The binder covered a mostly β-strand surface on its target, a leucine-rich repeat domain-containing protein from Bacillaceae. This surface comprised a strand near the N-terminus, the helix and loops beside it, and the face of the adjoining sheet.

Target sequence: MILSLVNPKMLFVHELRVEDLSIISSLKDVEVLALEWNTKAQSLWDLSKNTFLKSLSITDFSKLNDIAPLKKNTGLEFLQLSGGIWNTLNINTLQPLRYLKNLTYLCLSNIKVKDESLEPISELEGLKKLEISNQFPTEEYARLSVTLPNTQCDRFAPYIFLSSPIVDKDVMVIGKRKPKLNSKVDGEKLQKYEEQFKAYQEKFIK

Starting minibinder, 79 residues: RRRRAFRFPFPNDSFRAVYEAFREAADSGSSSASSFARALRRRGFDVSVYYSGDAVVFVIRDKKNGELYLVLIFSSFLR

Predicted structure:
Amino acid sequence: MILSLVNPKMLFVHELRVEDLSIISSLKDVEVLALEWNTKAQSLWDLSKNTFLKSLSITDFSKLNDIAPLKKNTGLEFLQLSGGIWNTLNINTLQPLRYLKNLTYLCLSNIKVKDESLEPISELEGLKKLEISNQFPTEEYARLSVTLPNTQCDRFAPYIFLSSPIVDKDVMVIGKRKPKLNSKVDGEKLQKYEEQFKAYQEKFIK
Amino acid sequence: RRRRAFRFPFPNDSFRAVYEAFREAADSGSSSASSFARALRRRGFDVSVYYSGDAVVFVIRDKKNGELYLVLIFSSFLR
Repeated sequence: MILSLVNPKMLFVHELRVEDLSIISSLKDVEVLALEWNTKAQSLWDLSKNTFLKSLSITDFSKLNDIAPLKKNTGLEFLQLSGGIWNTLNINTLQPLRYLKNLTYLCLSNIKVKDESLEPISELEGLKKLEISNQFPTEEYARLSVTLPNTQCDRFAPYIFLSSPIVDKDVMVIGKRKPKLNSKVDGEKLQKYEEQFKAYQEKFIK
Repeated sequence: RRRRAFRFPFPNDSFRAVYEAFREAADSGSSSASSFARALRRRGFDVSVYYSGDAVVFVIRDKKNGELYLVLIFSSFLR
């Protein structure tokens, strides 16, 4: 209702209690749009209507599974798709992101993707920073480390050190279902993961 | 429980200030419409507060450039 009476340049909505998001298509001037917390919507809206939109954040949309509309707004420069504290975002594929050639920042946190592929974002060469959950096969992170050499991402490695270790496990091995390890006693395992990651990277070197 | 510490990179410092004021109020657990509006006014915004059904609506104008921002908070936020 109020959205039809004003034409904001920047909109933030906390707790959006609707299943049908089509009213958002009427926002002709919006450049930054942040929507947090929706328990009803399974899909987005016609994003082609938001012709000035550059920054989009969708957080804690617990029933969202269809992100295909994102492909209709190739002007996006900043995108966050995130689950909430209590809910993982579950989608089938990242294929719609393939078209977002202007992205410089992408956040995919607390997210599960059914096809487990990062290939759709492997050619987004303008991407300066990627924040991403450790929920994909190791080979996918290795692919991106080769195809996106100028992108800042701490997951483009065989493992990373945790800022908050769990007991004596101070290292998270990169890859779906890979273990956490102790850097003081697991040196041989860490070396094997380093060699595995390098072998994966070799597959994508041109 | 508080939300993860992800930061959405904002292309506009004024909108970042609005979002950060909201996050600060939300994380404190004691936010009210008047306290949020006061925080925004201290940051140099003109703010009008409206109640529309189950939402609190903040119509925010950046005094420096005239840009219009809108924040909608539905009533369950304060719980």

All structures and outcomes here were computed, so the verdicts reflect predictions and not measured affinities.

At the start, the binder's third strand paired with the target's backbone from K9 to H14. Its first helix lay against target M10, F12, H14 and E36, and its N-terminal loop reached across to target F78 and Y105. Each mutant was made from the best design so far, called the baseline, and compared with it.

The first mutant combined two loop mutations, R3I and F77L. Binder R3 had no lasting target contact, while F77 rested on target H14. The pair was predicted to destabilize the complex, and the baseline stayed. I3 found no partner, L77 still met H14, and binder N12 lost target M10. Leucine may have covered the histidine less well than an aromatic ring, although the mutations were not separated.

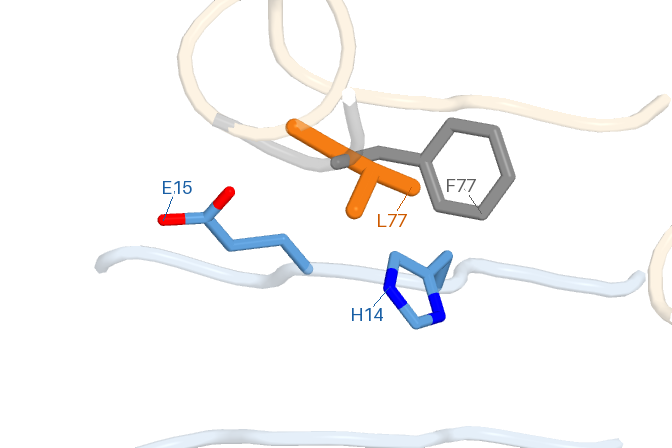
F77L beside target H14 and E15, with the old side chain gray, the new one orange and target residues blue. In every panel, a dashed line is a polar contact in that particular model; the text goes by what most predictions agree on, which may be fewer bonds.

A26V changed a first-helix alanine that had no steady contact with the target. Its predicted effect was stronger binding, and the mutant became the baseline. The valine made no steady contact in this model either, and binder N12 lost target M10, so the contacts did not explain the gain.

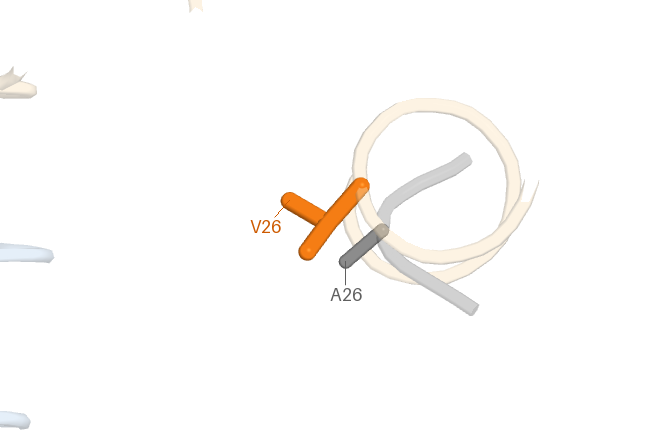
A26V, with no target residue near enough to be drawn.

V18M and V71Y altered valines near target F12: V18, in the first helix, grazed it, and V71, in the third strand, packed against it. The mutant was expected to bind far more weakly than the baseline and was dropped. Y71 still met F12, but M18 had no steady partner. Binder R23 lost its salt bridge to target E36, and binder L68 came off target P8. The larger side chains may have crowded the space between helix and strand.

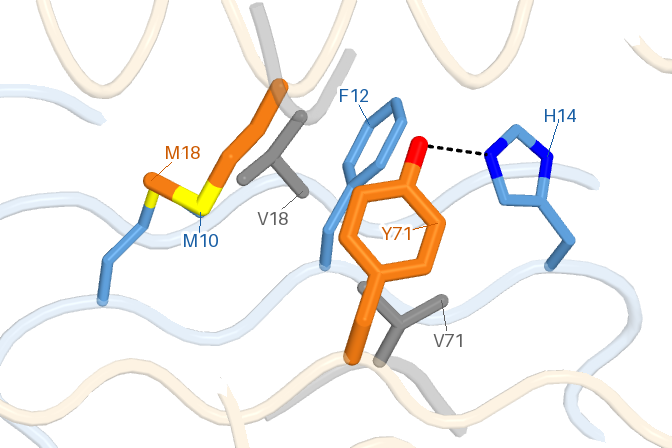
V71Y and V18M with target M10, F12 and H14.

F15Q and F22Y both fell in the first helix, where F15 had touched target M10, F12 and V32, and F22 had touched target H14. Introduced together, they improved the predicted affinity and were carried forward. Q15 kept only M10, while Y22 lay against F12 and H14 and hydrogen-bonded to target E36. Tyrosine preserved the ring and offered the carboxylate a hydroxyl, a plausible source of the gain, though F15Q may also have contributed.

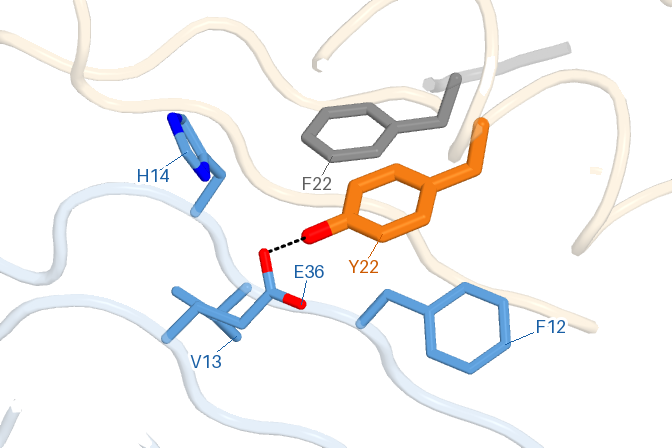
F22Y with target F12, V13, H14 and E36.

L72P and F74L changed the third strand. L72 had made backbone hydrogen bonds with target F12 and H14 and touched V13; F74 had bonded to the H14 backbone and touched target V13, E15 and L16. In the prediction, the pair greatly destabilized the complex, and it was discarded. The binder could not be placed reliably, leaving no contacts to interpret. Proline was the likelier cause, since it lacks the amide hydrogen that strand pairing uses.

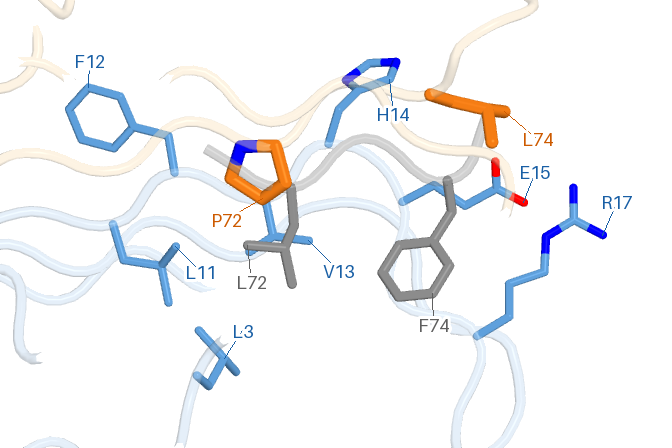
L72P and F74L with target L3, L11, F12, V13, H14, E15 and R17.

R4Y came with V26F. In the baseline, loop residue R4 touched and hydrogen-bonded to target S109, and V26 by now rested on target H14. The expected effect was much weaker binding, so neither was kept. Neither new ring held a target contact, and target H14 also lost its packing with binder Y22 and its backbone bond to binder F74. Phenylalanine may have been too bulky at position 26, but losing the arginine could have mattered too.

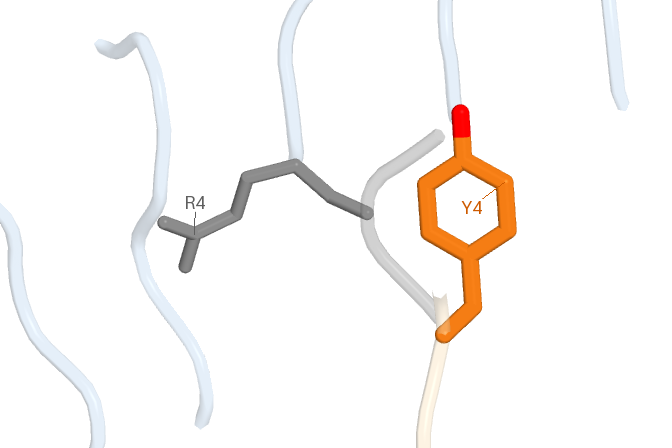
R4Y, with the old binder laid onto the new pose and no target residue near enough to be drawn.

F10M and L70E replaced a loop phenylalanine that touched target M10 and a third-strand leucine that nestled among target V6, P8 and L11, with backbone bonds to target M10 and F12. This mutant was predicted to bind more weakly than the baseline, which was retained. The binder shifted, and its new methionine met target V32. E70 kept only P8 and lost the backbone bonds, suggesting that a carboxylate suited this nonpolar patch poorly.

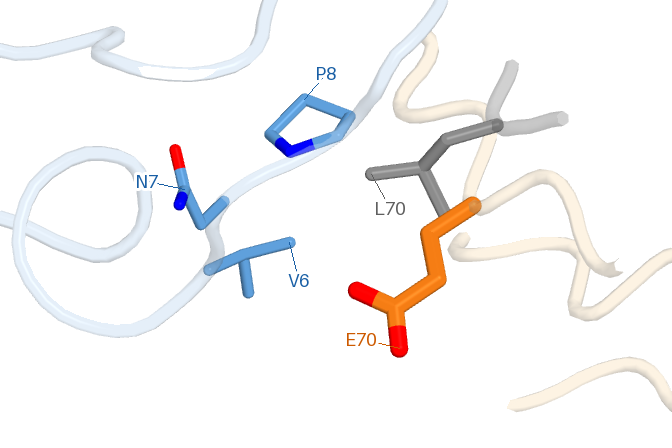
L70E with target V6, N7 and P8, the old binder laid onto the new pose.

R3L and V26Q changed a loop arginine that only brushed target H14, W37, D60 and I85, and the helix valine that sat on H14. Together they severely compromised the modelled affinity and were set aside. Neither new residue held a contact, and the salt bridge from binder R23 to target E36 disappeared. The longer, polar glutamine may have fitted badly where valine had packed, though its effect was not isolated.

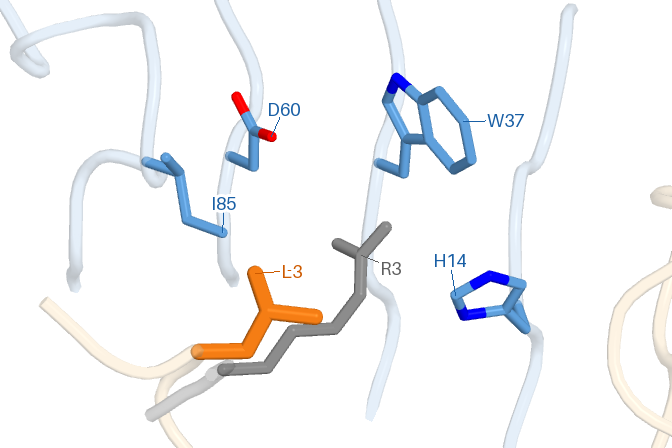
R3L with target H14, W37, D60 and I85.

R7K was paired with F74G. Loop residue R7 had skimmed target F78, Q80 and Y105, while F74 had lain against target V13, E15 and L16. The mutant was expected to bind more strongly, and it became the baseline. K7 formed a salt bridge with target E131, G74 kept the backbone bond to target H14, and binder F77 gained target W37. The new charge pair may have helped, or glycine may have let the following loop settle. Either way, the ring at position 74 appeared dispensable.

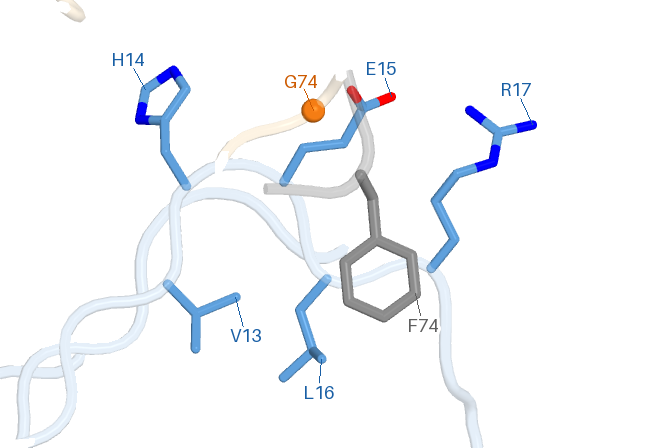
F74G with target V13, H14, E15, L16 and R17.

K7M and L70F replaced the lysine paired with target E131 and the leucine among target V6, P8 and L11. The computed outcome was a less stable complex, and the baseline stood. M7 had no steady partner. F70 preserved the strand pairing and touched target I2, L3, V6 and P8, but no longer L11, while binder V57 lost target I2. Losing the salt bridge, rearranging the nonpolar patch, or both could have accounted for the decline.

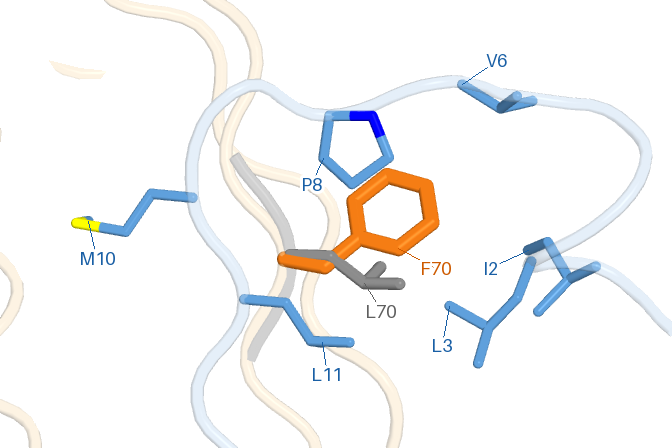
L70F with target I2, L3, V6, P8, M10 and L11.

V71M alone changed the third-strand valine that lay on target F12. Its predicted effect was weaker binding, and it was not adopted. Methionine still touched F12, and the only contact lost was between binder F6 and target S57. Compact, β-branched valine favors strand geometry, so it may have supported this segment better than a long, flexible side chain.

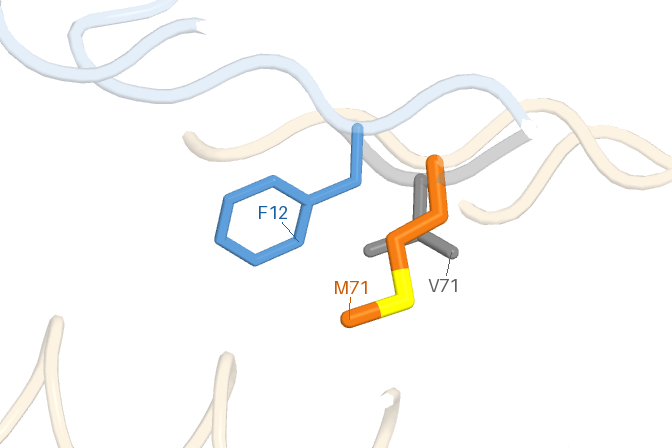
V71M with target F12.

V71L and F77L changed that same valine on F12 and the loop phenylalanine that now touched target H14, E15 and W37. The mutant was expected to show far weaker binding than the baseline and was rejected. L71 still met F12, whereas L77 kept only H14. Leucine, like tyrosine and methionine, is larger than valine and lacks its β-branch, which may have compounded the reduced packing at position 77.

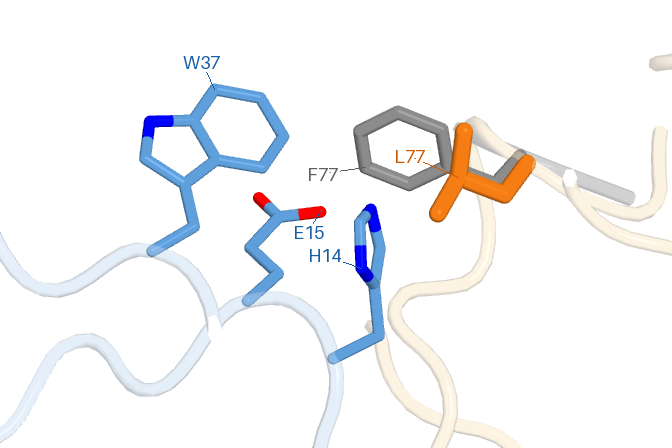
F77L with target H14, E15 and W37.

V26D and V57T replaced the helix valine on target H14 and a second-strand valine on target I2. Introduced into the binder, they sharply reduced the predicted affinity, so both valines stayed. D26 held no contact, T57 only grazed I2, and binder Y22 and F77 both came off H14. Polar groups probably suited these packing sites poorly. Like phenylalanine and glutamine, aspartate at position 26 failed to keep the H14 contact, although each had arrived with a second mutation.

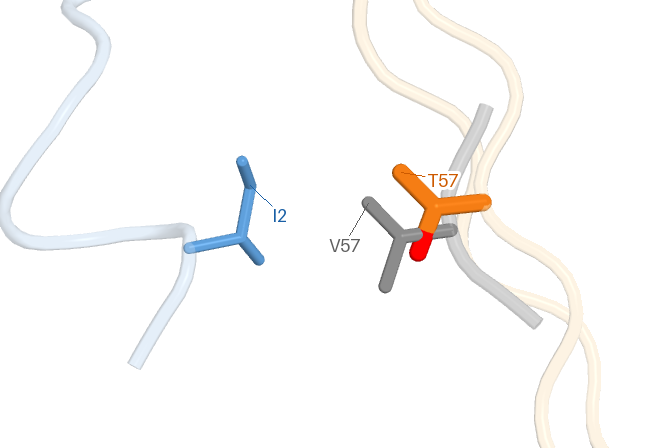
V57T with target I2.

L72F and I73S altered neighbors in the third strand. L72 had paired with target F12 and H14 and touched V13, while I73 made only glancing contact with H14. The mutant was predicted to bind less strongly and was not carried forward. Both new residues kept those contacts; binder S75 gained a backbone hydrogen bond to target E15, and binder F77 lost target W37. The contacts gave no clear explanation, though serine may have supported the strand less well than isoleucine.

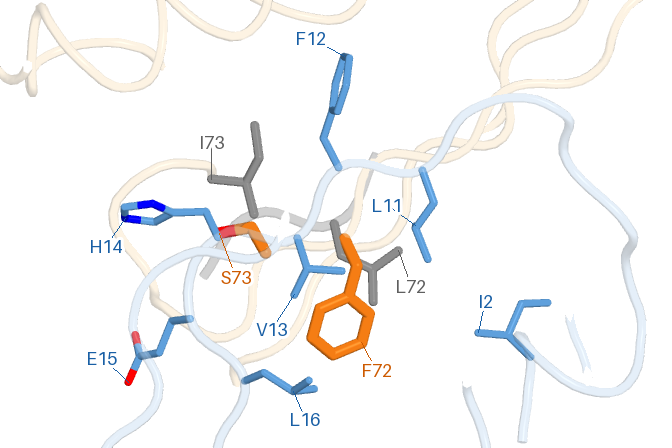
L72F and I73S with target I2 and L11 through L16.

F8I and P11Q lay in the N-terminal loop. F8 had spread over target V32, S55, L56, S57 and F78, and P11 had brushed target E31 and V32. The pair was predicted to stabilize the complex, and both were kept. I8 touched only F78, Q11 skimmed target E31 and K54, and binder Y22 gained a hydrogen bond to the backbone of target V13. Binder F6 and F77 lost target S57 and W37, respectively. With so much packing lost, the gain was hard to explain, but the altered loop may have let the helix seat better.

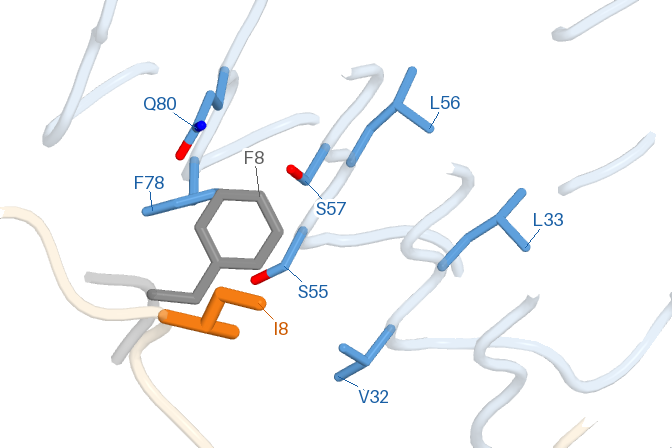
F8I with target V32, L33, S55, L56, S57, F78 and Q80.

This mutant was the best design overall, carrying R7K, F8I, P11Q, F15Q, F22Y, A26V and F74G. It was predicted to bind far better than the starting design, and its interface was modelled with confidence.

Final sequence: RRRRAFKIPFQNDSQRAVYEAYREAVDSGSSSASSFARALRRRGFDVSVYYSGDAVVFVIRDKKNGELYLVLIGSSFLR

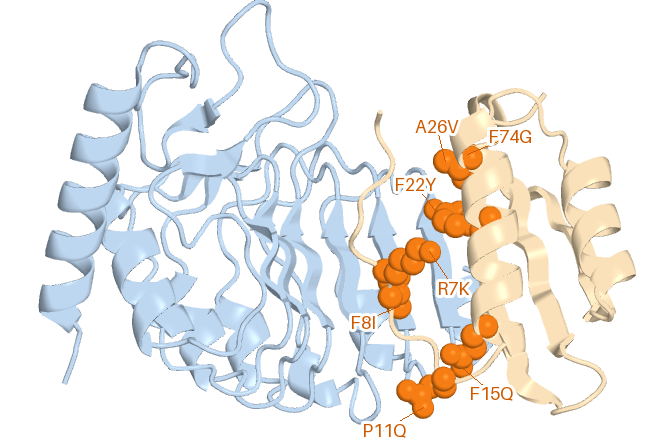
The final complex, with the target pale blue, the binder pale orange and side chains that differ from the start as orange spheres.

The predictions favored a binder whose third strand paired with target K9 to H14 through the backbones of positions 68, 70, 72 and 74. Along it, they preferred leucine at 70 and 72 and valine at 71, while glycine sufficed at 74. Around target F12 and H14, they favored a tyrosine at binder position 22 that could also reach target E36, a small nonpolar valine at 26, and an aromatic ring at 77. Binder V57 covered target I2, and binder R23, D54 and E67, which were never varied, formed salt bridges with target E36, R17 and K9, respectively.

In the N-terminal loop, the favored design placed nonpolar F6, I8 and P9 on target F78, and F10 on target M10, F12 and V32. It also kept lysine at 7, although that salt bridge was absent from the final model. The predictions disfavored proline or a carboxylate in the middle of the pairing strand, larger side chains at 70 to 72, bulky or polar residues at 26, and leucine at 77. Only the preferences at 26 and 71 had support from single mutations; the rest were inferred from paired changes.